A binder for this site on an aspartyl protease from unclassified Candidatus Kentron had to fit a surface where nonpolar side chains lay among charged and hydrogen-bonding groups. Covering nonpolar surface is generally favorable, but any polar group stripped of its water needs a new partner. All structures and effects described here were computed rather than measured in an experiment.

Target sequence: MGMFKKSVTVSNLFHMDKRFQADFWVDTGALYSFIPEDFLEEIHVEPTGKRNLILADGRTDTRLFGACNFEIDGFEEAVPCPIIFAPKASLFLLGATALENFGVGVDPISRDLKPILAVMGGFLASSGKAN

Starting binder sequence: NNDENLSEEERKKRLLENLERLEEKLKELRKKLLEREKKLDKIYDEKVPPAEAEKLKKTRREGNKIVMESLDDMQKLIEKIKEKFEKQQ

Folding the sequences together gives this model.
């Protein structure tokens, strides 16, 4: 498998004590993160609107959107991120907008998240060796 | 032990104080988003090729638009609640 999981603590933007932890599949092909709606309801996340998504098979689907604080082990404190309310029993997906809000990317060799400087050959990591 | 019989005026005062604390939380969240945007923009502008930096910043801003909408919705709700209490004076 090319995908990997990261532990993410998700909390309500306005009530940090309303939170849960789950393993998210890191999916750079998904623009937004997906969280099953029952988990969002349990921590009292209110949707802010809806958007039409184009599914992989070309169909359109209308989904509720909202925002949560994300805490990814090994990175900065809670970072607000957009999320999609997914049906119950859906996978937890960590999408591109969350990765960009953390300033991280995927290192395919280690199958882990790294600061964008390290993944893109940041000047510290590549300045003495790559050339 | 009579504290359970709080006056309606005291309960109203507590609620208004809690709403003001929540407004301060909103202010904190907006400030945090702005500061993170500035920090990451600087890193991308200095350290990432320009075409890639533009793409990454665009993705981040698209997502943060949704976050800001959530903050705006909560702020509007707080103002509506506070307005009702002031008119009941």

The 89-residue minibinder laid two helices against the target. Each step made a few swaps in the parent sequence, meaning the best design up to that point. Swapped residues always belong to the binder, and the partners they touched to the target.

The first step was Leu26→Ile + Glu69→Asp. Leu26, on the first helix, touched the target's Phe14, while Glu69, on the second, met Thr48 and hydrogen-bonded to it through the binder backbone. Predicted affinity was lowered, and the parent sequence stayed. Both replacements kept these interactions, so the contacts did not explain the loss.

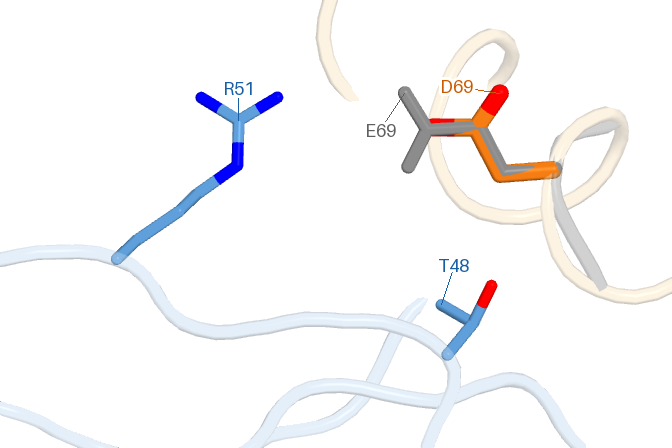
Glu69→Asp near target Thr48 and Arg51, with the old side chain gray, the new one orange and target residues blue. Dashes in these pictures mark polar contacts in a single prediction; the description keeps to bonds found in a majority of the models.

Next came Glu52→Trp + Leu56→Ile + Asn64→Glu, on the second helix. Glu52 touched the target's Met120, Leu56 touched Glu100, and Asn64 hydrogen-bonded to Asn101. The swaps seemed to disfavor complex formation in the model and were dropped. Trp52 and Ile56 kept their partners, but Glu64 only grazed Asn101. A carboxylate cannot donate a hydrogen bond as an amide can, which may have contributed.

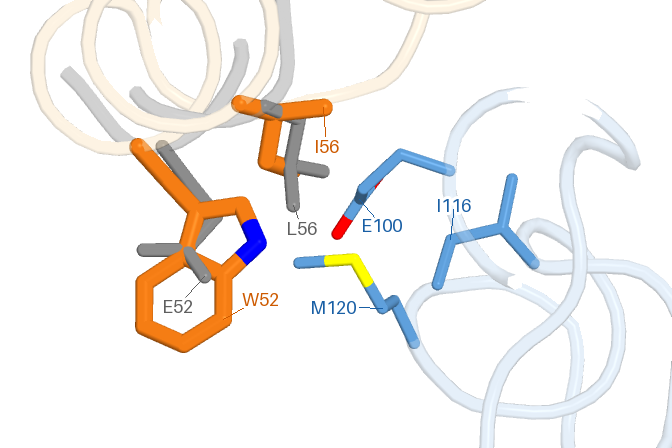
Leu56→Ile and Glu52→Trp beside target Glu100, Ile116 and Met120.

Lys47→His + Glu52→Arg changed residues flanking the loop between the helices, which had rested on the target's Leu117 and Met120, respectively. Modelled binding rose, and both swaps were carried forward. His47 stayed on Leu117, while Arg52 found no consistent partner. A ring may have suited the leucine better than a flexible, charged chain, but neither swap was tested alone.

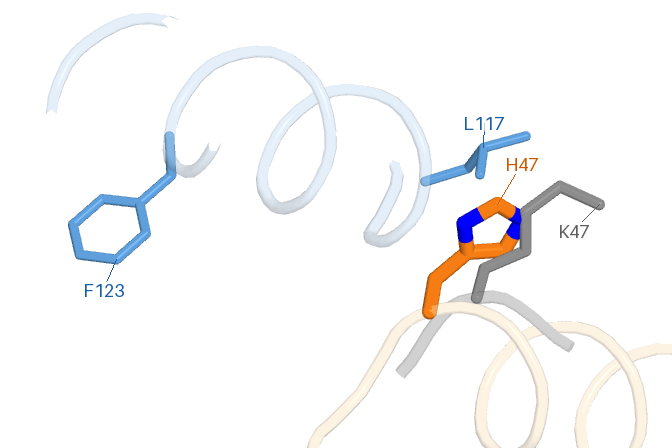
Lys47→His beside target Leu117 and Phe123.

Ile66→Met + Ser70→Val + Asp73→Lys ran along the second helix. Ile66 sat among the target's Tyr32, Arg51, Phe65, Gly66 and Pro82, Ser70 made only glancing contacts, and Asp73 hydrogen-bonded to Thr48. Predicted affinity was raised, and this became the parent sequence. Met66 kept most of its neighbors, Val70 settled onto Thr48, Gly66 and Ala67, and Lys73 leaned on Thr48. The binder's Glu62 also gained a salt bridge to Arg51. Filling a loose spot with nonpolar valine plausibly helped, although the gain belonged to the whole set.

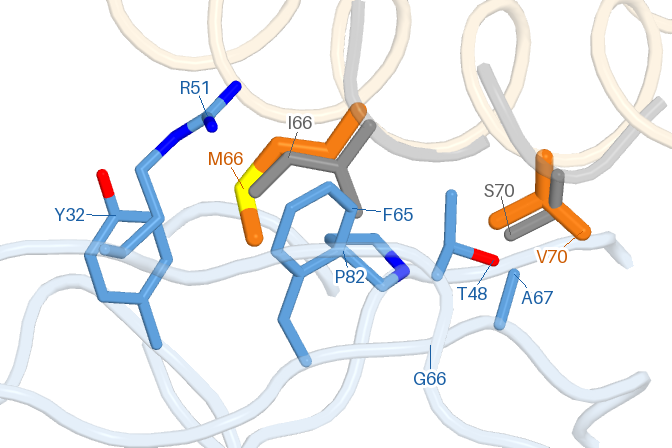
Ile66→Met and Ser70→Val among target Tyr32, Thr48, Arg51, Phe65, Gly66, Ala67 and Pro82.

On the first helix, Leu29→Val + Ile43→Phe replaced residues touching the target's Leu13 and Leu117, respectively. The pair was predicted to disfavor complex formation strongly and was discarded. Val29 met Pro80 instead, Phe43 reached both Ile116 and Leu117, and the binder's Arg21 lost a hydrogen bond to the Phe14 backbone. These modest shifts did not account for so large a drop.

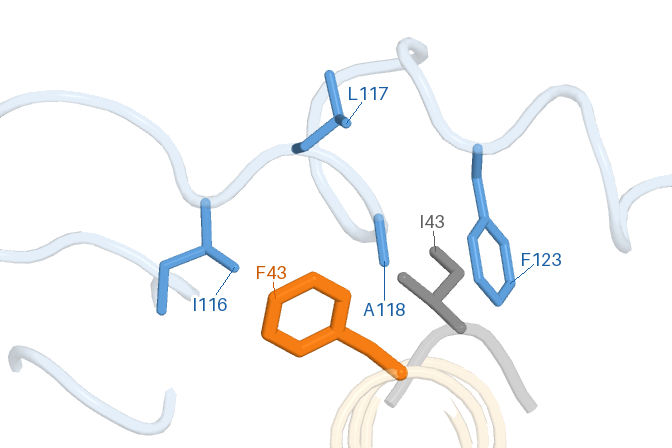
Ile43→Phe beside target Ile116, Leu117, Ala118 and Phe123.

The following step tried Leu33→Trp + Arg36→Tyr. Leu33 lay on the target's Pro80, while Arg36 formed a salt bridge with Glu77, touched Val79 and hydrogen-bonded to the backbone of Asn101 and Phe102. Computed binding dropped sharply, so the parent sequence stood. Trp33 added contact with Asn101, but Tyr36 hardly engaged the target. Tyrosine lacks arginine's charge and multiple hydrogen-bond donors, a likely cause, though the bulk of tryptophan could also have hurt.

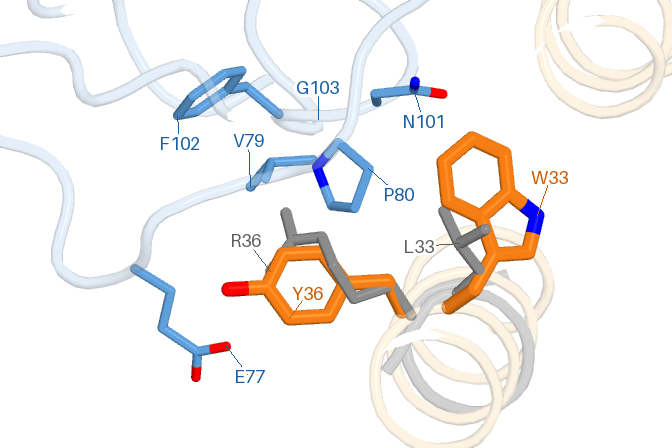
Arg36→Tyr and Leu33→Trp near target Glu77, Val79, Pro80, Asn101 and Phe102.

Before Lys25→Leu + Glu69→Gln, Lys25 touched the target's Phe14, and Glu69 by now lay against Phe65 with a salt bridge to Arg51. Predicted affinity was neither raised nor lowered, and the swaps were not kept. Leu25 still touched Phe14, and Gln69 retained Phe65 while hydrogen-bonding to Arg51. A neutral partner of similar length apparently served that arginine about as well.

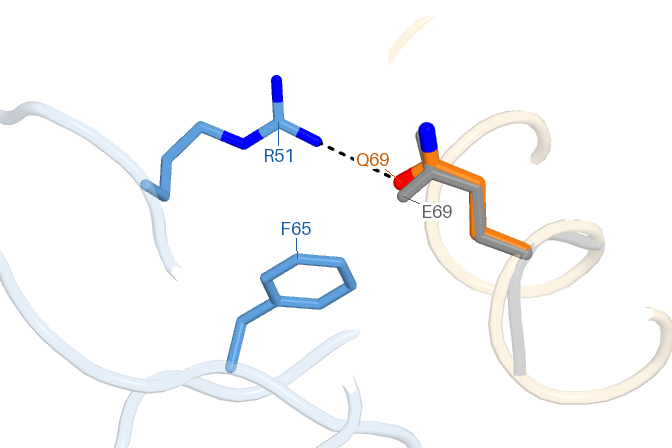
Glu69→Gln beside target Arg51 and Phe65.

Glu62→Trp + Met66→Leu altered adjacent turns of the second helix. Glu62 had a hydrogen bond to the target's Tyr32 and a salt bridge to Arg51, and Met66 touched both, along with Phe65 and Pro82. Modelled complex formation seemed unaffected, leaving the parent sequence in place. Leu66 kept the same neighbors, whereas Trp62 exchanged the polar links for contact with Leu31. New nonpolar contact may have offset their loss, or they may have been worth little.

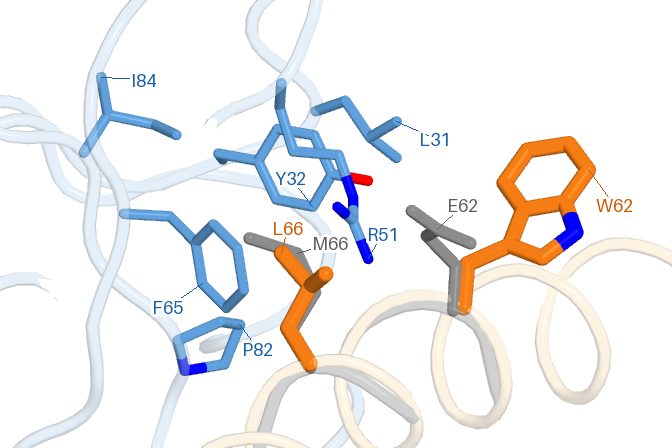
Met66→Leu and Glu62→Trp among target Leu31, Tyr32, Arg51, Phe65 and Pro82.

Leu26→Asp + Glu62→Gln replaced the leucine on the target's Phe14 and the same glutamate on Tyr32 and Arg51. Binding held steady, per the model, and neither swap was adopted. Asp26 merely brushed Phe14, and Gln62 brushed Leu31. Both original sets of contacts therefore looked dispensable. Salt bridges often yield little because water already solvates their charges well.

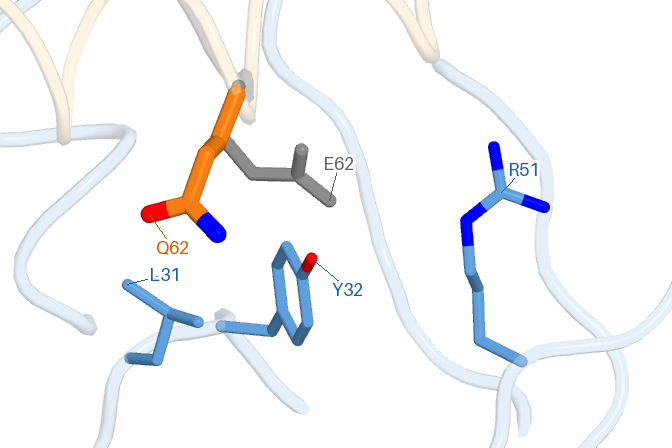
Glu62→Gln near target Leu31, Tyr32 and Arg51.

Thr59→Lys + Arg60→Tyr faced a target helix, where Thr59 touched Ala96, Thr97 and Glu100, and Arg60 touched Glu100 and Asn101. Predicted affinity was greatly lowered, and the pair was set aside. Each new residue touched only Glu100, and the binder's Leu40 and Leu56 lost their contacts. A long, charged lysine probably fitted poorly where compact threonine had sat, though the tyrosine's share could not be separated.

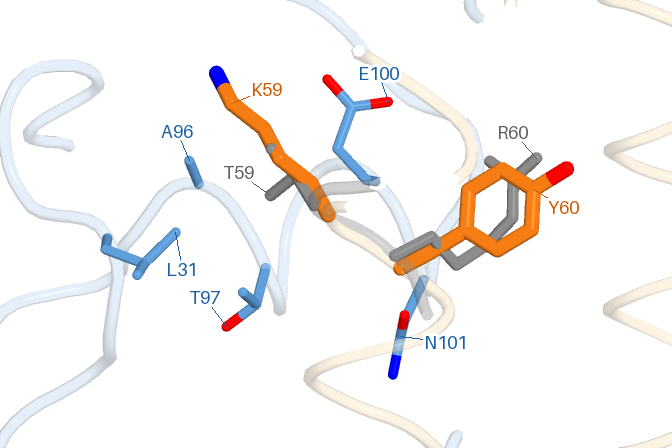
Thr59→Lys and Arg60→Tyr beside target Ala96, Thr97, Glu100 and Asn101.

Val70→Leu + Lys73→Gln revisited the valine on the target's Thr48, Gly66 and Ala67 and the lysine on Thr48. The swaps seemed to disfavor the computed complex and were not retained. Leu70 additionally reached Leu13 and Phe14, and Gln73 hydrogen-bonded to the Thr48 backbone. However, the binder's Glu69 left Phe65 and its Leu71 left Phe14, suggesting that the new contacts came at their neighbors' expense.

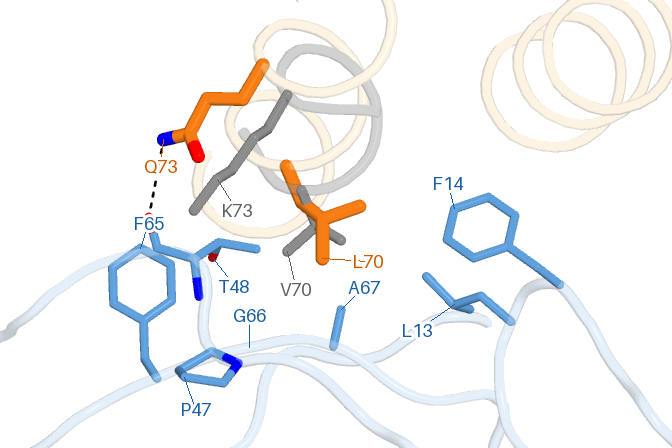
Val70→Leu and Lys73→Gln near target Leu13, Phe14, Thr48, Gly66 and Ala67.

Then came Lys32→Trp + Thr59→Leu. Lys32, on the first helix, touched the target's Pro80 and hydrogen-bonded to the Ala78 backbone, while Thr59 lay on Ala96, Thr97 and Glu100. Modelled binding stayed about level, and the parent sequence remained. Trp32 covered Val79 and Pro80, and Leu59 kept threonine's partners. The binder's Val67 lost contact with Ala67 and Pro82, perhaps cancelling any benefit.

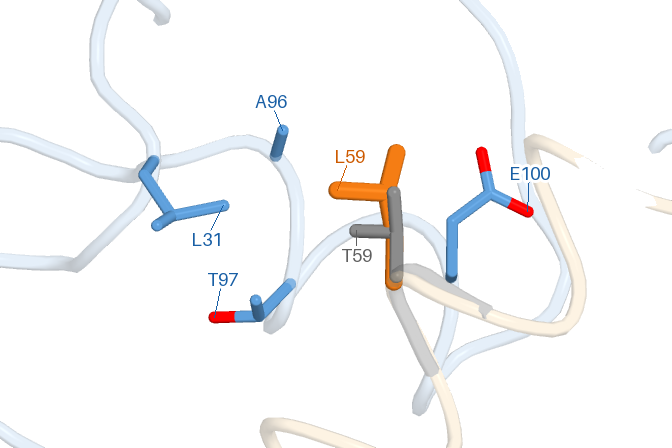
Thr59→Leu beside target Leu31, Ala96, Thr97 and Glu100.

Lys32→Phe + Thr59→Ile replaced that same lysine by the target's Ala78 and Pro80 and threonine against its helix. Predicted affinity was raised, and both swaps entered the parent sequence. Phe32 covered Val79 and Pro80, Ile59 added Leu31 to threonine's partners, and this time the binder's Val67 kept its contacts. The smaller aromatic ring may have fitted more easily, or isoleucine may have helped by preserving threonine's branching near the backbone while adding nonpolar surface.

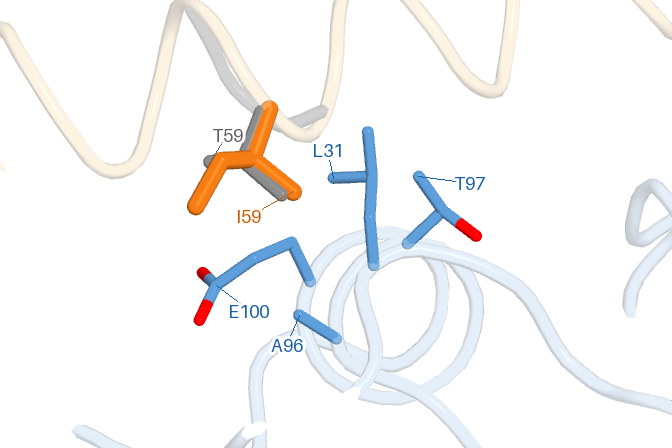
Thr59→Ile beside target Leu31, Ala96, Thr97 and Glu100.

The next step was Leu29→Trp + Arg36→His + Arg60→Gln. Leu29 now only skimmed the target, Arg36 held its network with Glu77, Asn101 and Phe102, and Arg60 hydrogen-bonded to the Glu100 backbone. Complex formation appeared disfavored in the prediction, and the set was dropped. Trp29 spread over Leu13, Met16, Asn69 and Pro80, and Gln60 bonded to Asn101. His36 kept Val79 and Asn101 but lost Glu77 and Phe102, again suggesting that arginine's reach and charge mattered.

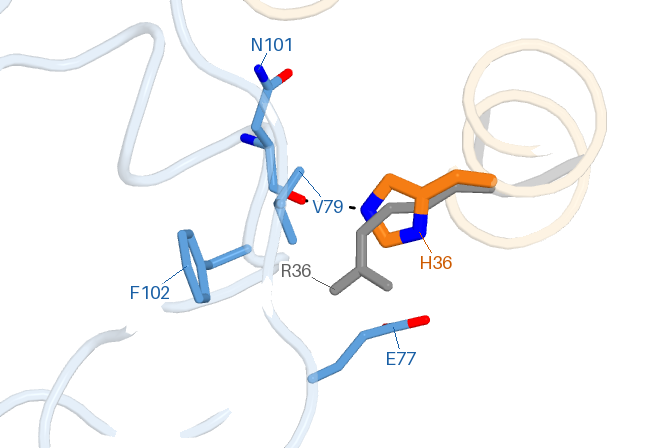
Arg36→His near target Glu77, Val79, Asn101 and Phe102.

Leu29→Arg + Tyr44→Glu changed that lightly engaged leucine and a first-helix tyrosine that hydrogen-bonded to the target's Glu100 while lying against Gly103 and Ile116. Computed binding fell steeply, and the parent sequence was kept. Arg29 gained hydrogen bonds to Asn69 and the Ala78 backbone, but Glu44 lost the tyrosine's contacts and put negative charge beside Glu100. Repulsion and lost packing were the likely costs.

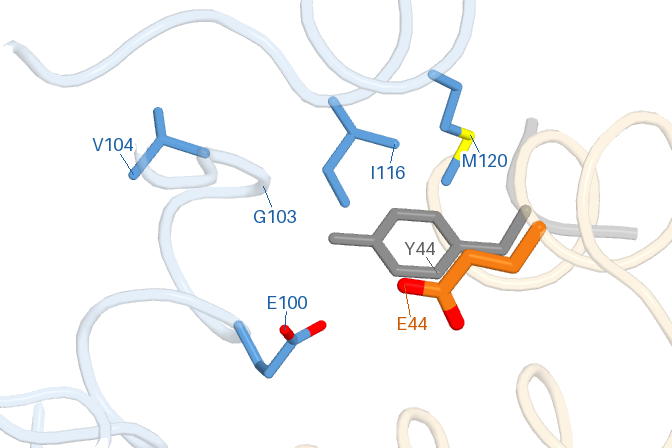
Tyr44→Glu near target Glu100, Gly103 and Ile116.

In Leu26→Val + Gly63→Tyr, the leucine had touched the target's Phe14, and the second-helix glycine had just grazed Pro82, Thr97 and Asn101. Expected affinity was much lower, and the swaps were discarded. Val26 scarcely reached Phe14. Tyr63 pressed against all of glycine's neighbors and hydrogen-bonded to the Thr97 backbone, yet the binder's Tyr44, Leu56 and Ile59 each lost contact with a partner. The ring may have wedged the surfaces apart.

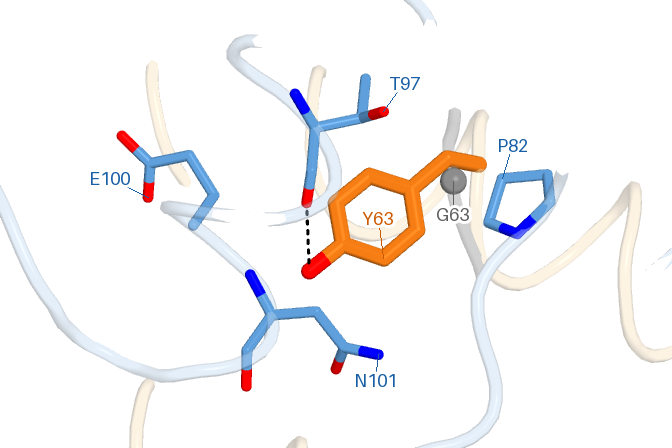
Gly63→Tyr among target Pro82, Thr97, Glu100 and Asn101.

Lys25→Arg + Gly63→Lys + Glu69→Gln involved the same glycine, a lysine loosely near the target's Phe14, and the glutamate on Arg51 and Phe65. Binding dropped heavily, per the model, and the parent sequence stayed. Arg25 bonded to the Leu13 backbone, and Gln69 kept only Phe65. Lys63 met Pro82, Thr97 and Asn101, while the binder's Arg36 lost its Phe102 bond and Tyr44 left Gly103 and Ile116. Losses with two such different side chains suggested that position 63 lacked room.

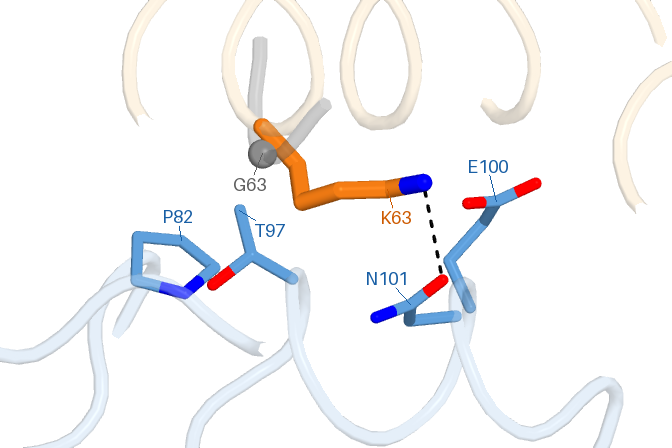
Gly63→Lys among target Pro82, Thr97, Glu100 and Asn101.

The best design overall carried Lys32→Phe + Lys47→His + Glu52→Arg + Thr59→Ile + Ile66→Met + Ser70→Val + Asp73→Lys. It was predicted to bind far better than the starting design, with a confidently modelled interface.

Final binder sequence: NNDENLSEEERKKRLLENLERLEEKLKELRKFLLEREKKLDKIYDEHVPPARAEKLKKIRREGNKMVMEVLDKMQKLIEKIKEKFEKQQ

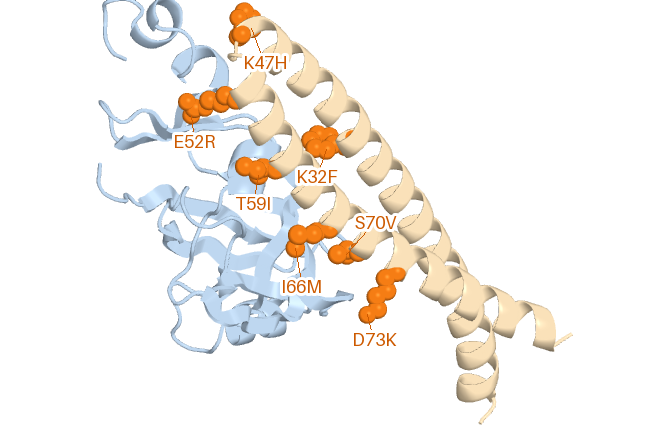
The whole final complex, with the target pale blue, the binder pale orange and side chains that differ from the start as orange spheres.

The predictions favored nonpolar side chains sized to their sites: binder Phe32 over the target's Val79 and Pro80, Ile59 by Leu31 and Ala96, and Val70 over Gly66 and Ala67, with methionine or leucine at 66 near Phe65. They also favored keeping two polar anchors, binder Arg36 for Glu77 and the nearby target backbone, and Tyr44 for Glu100. Binder positions 26 and 62 seemed more forgiving. Because swaps always came in groups, each assignment remained an inference.

The predictions went against designs that replaced the binder's Arg36, put an acid at 44 or a lysine at 59, enlarged Val70, or gave Gly63 a large side chain. On this target, they favored added contacts mainly when the anchors and the surrounding packing stayed in place.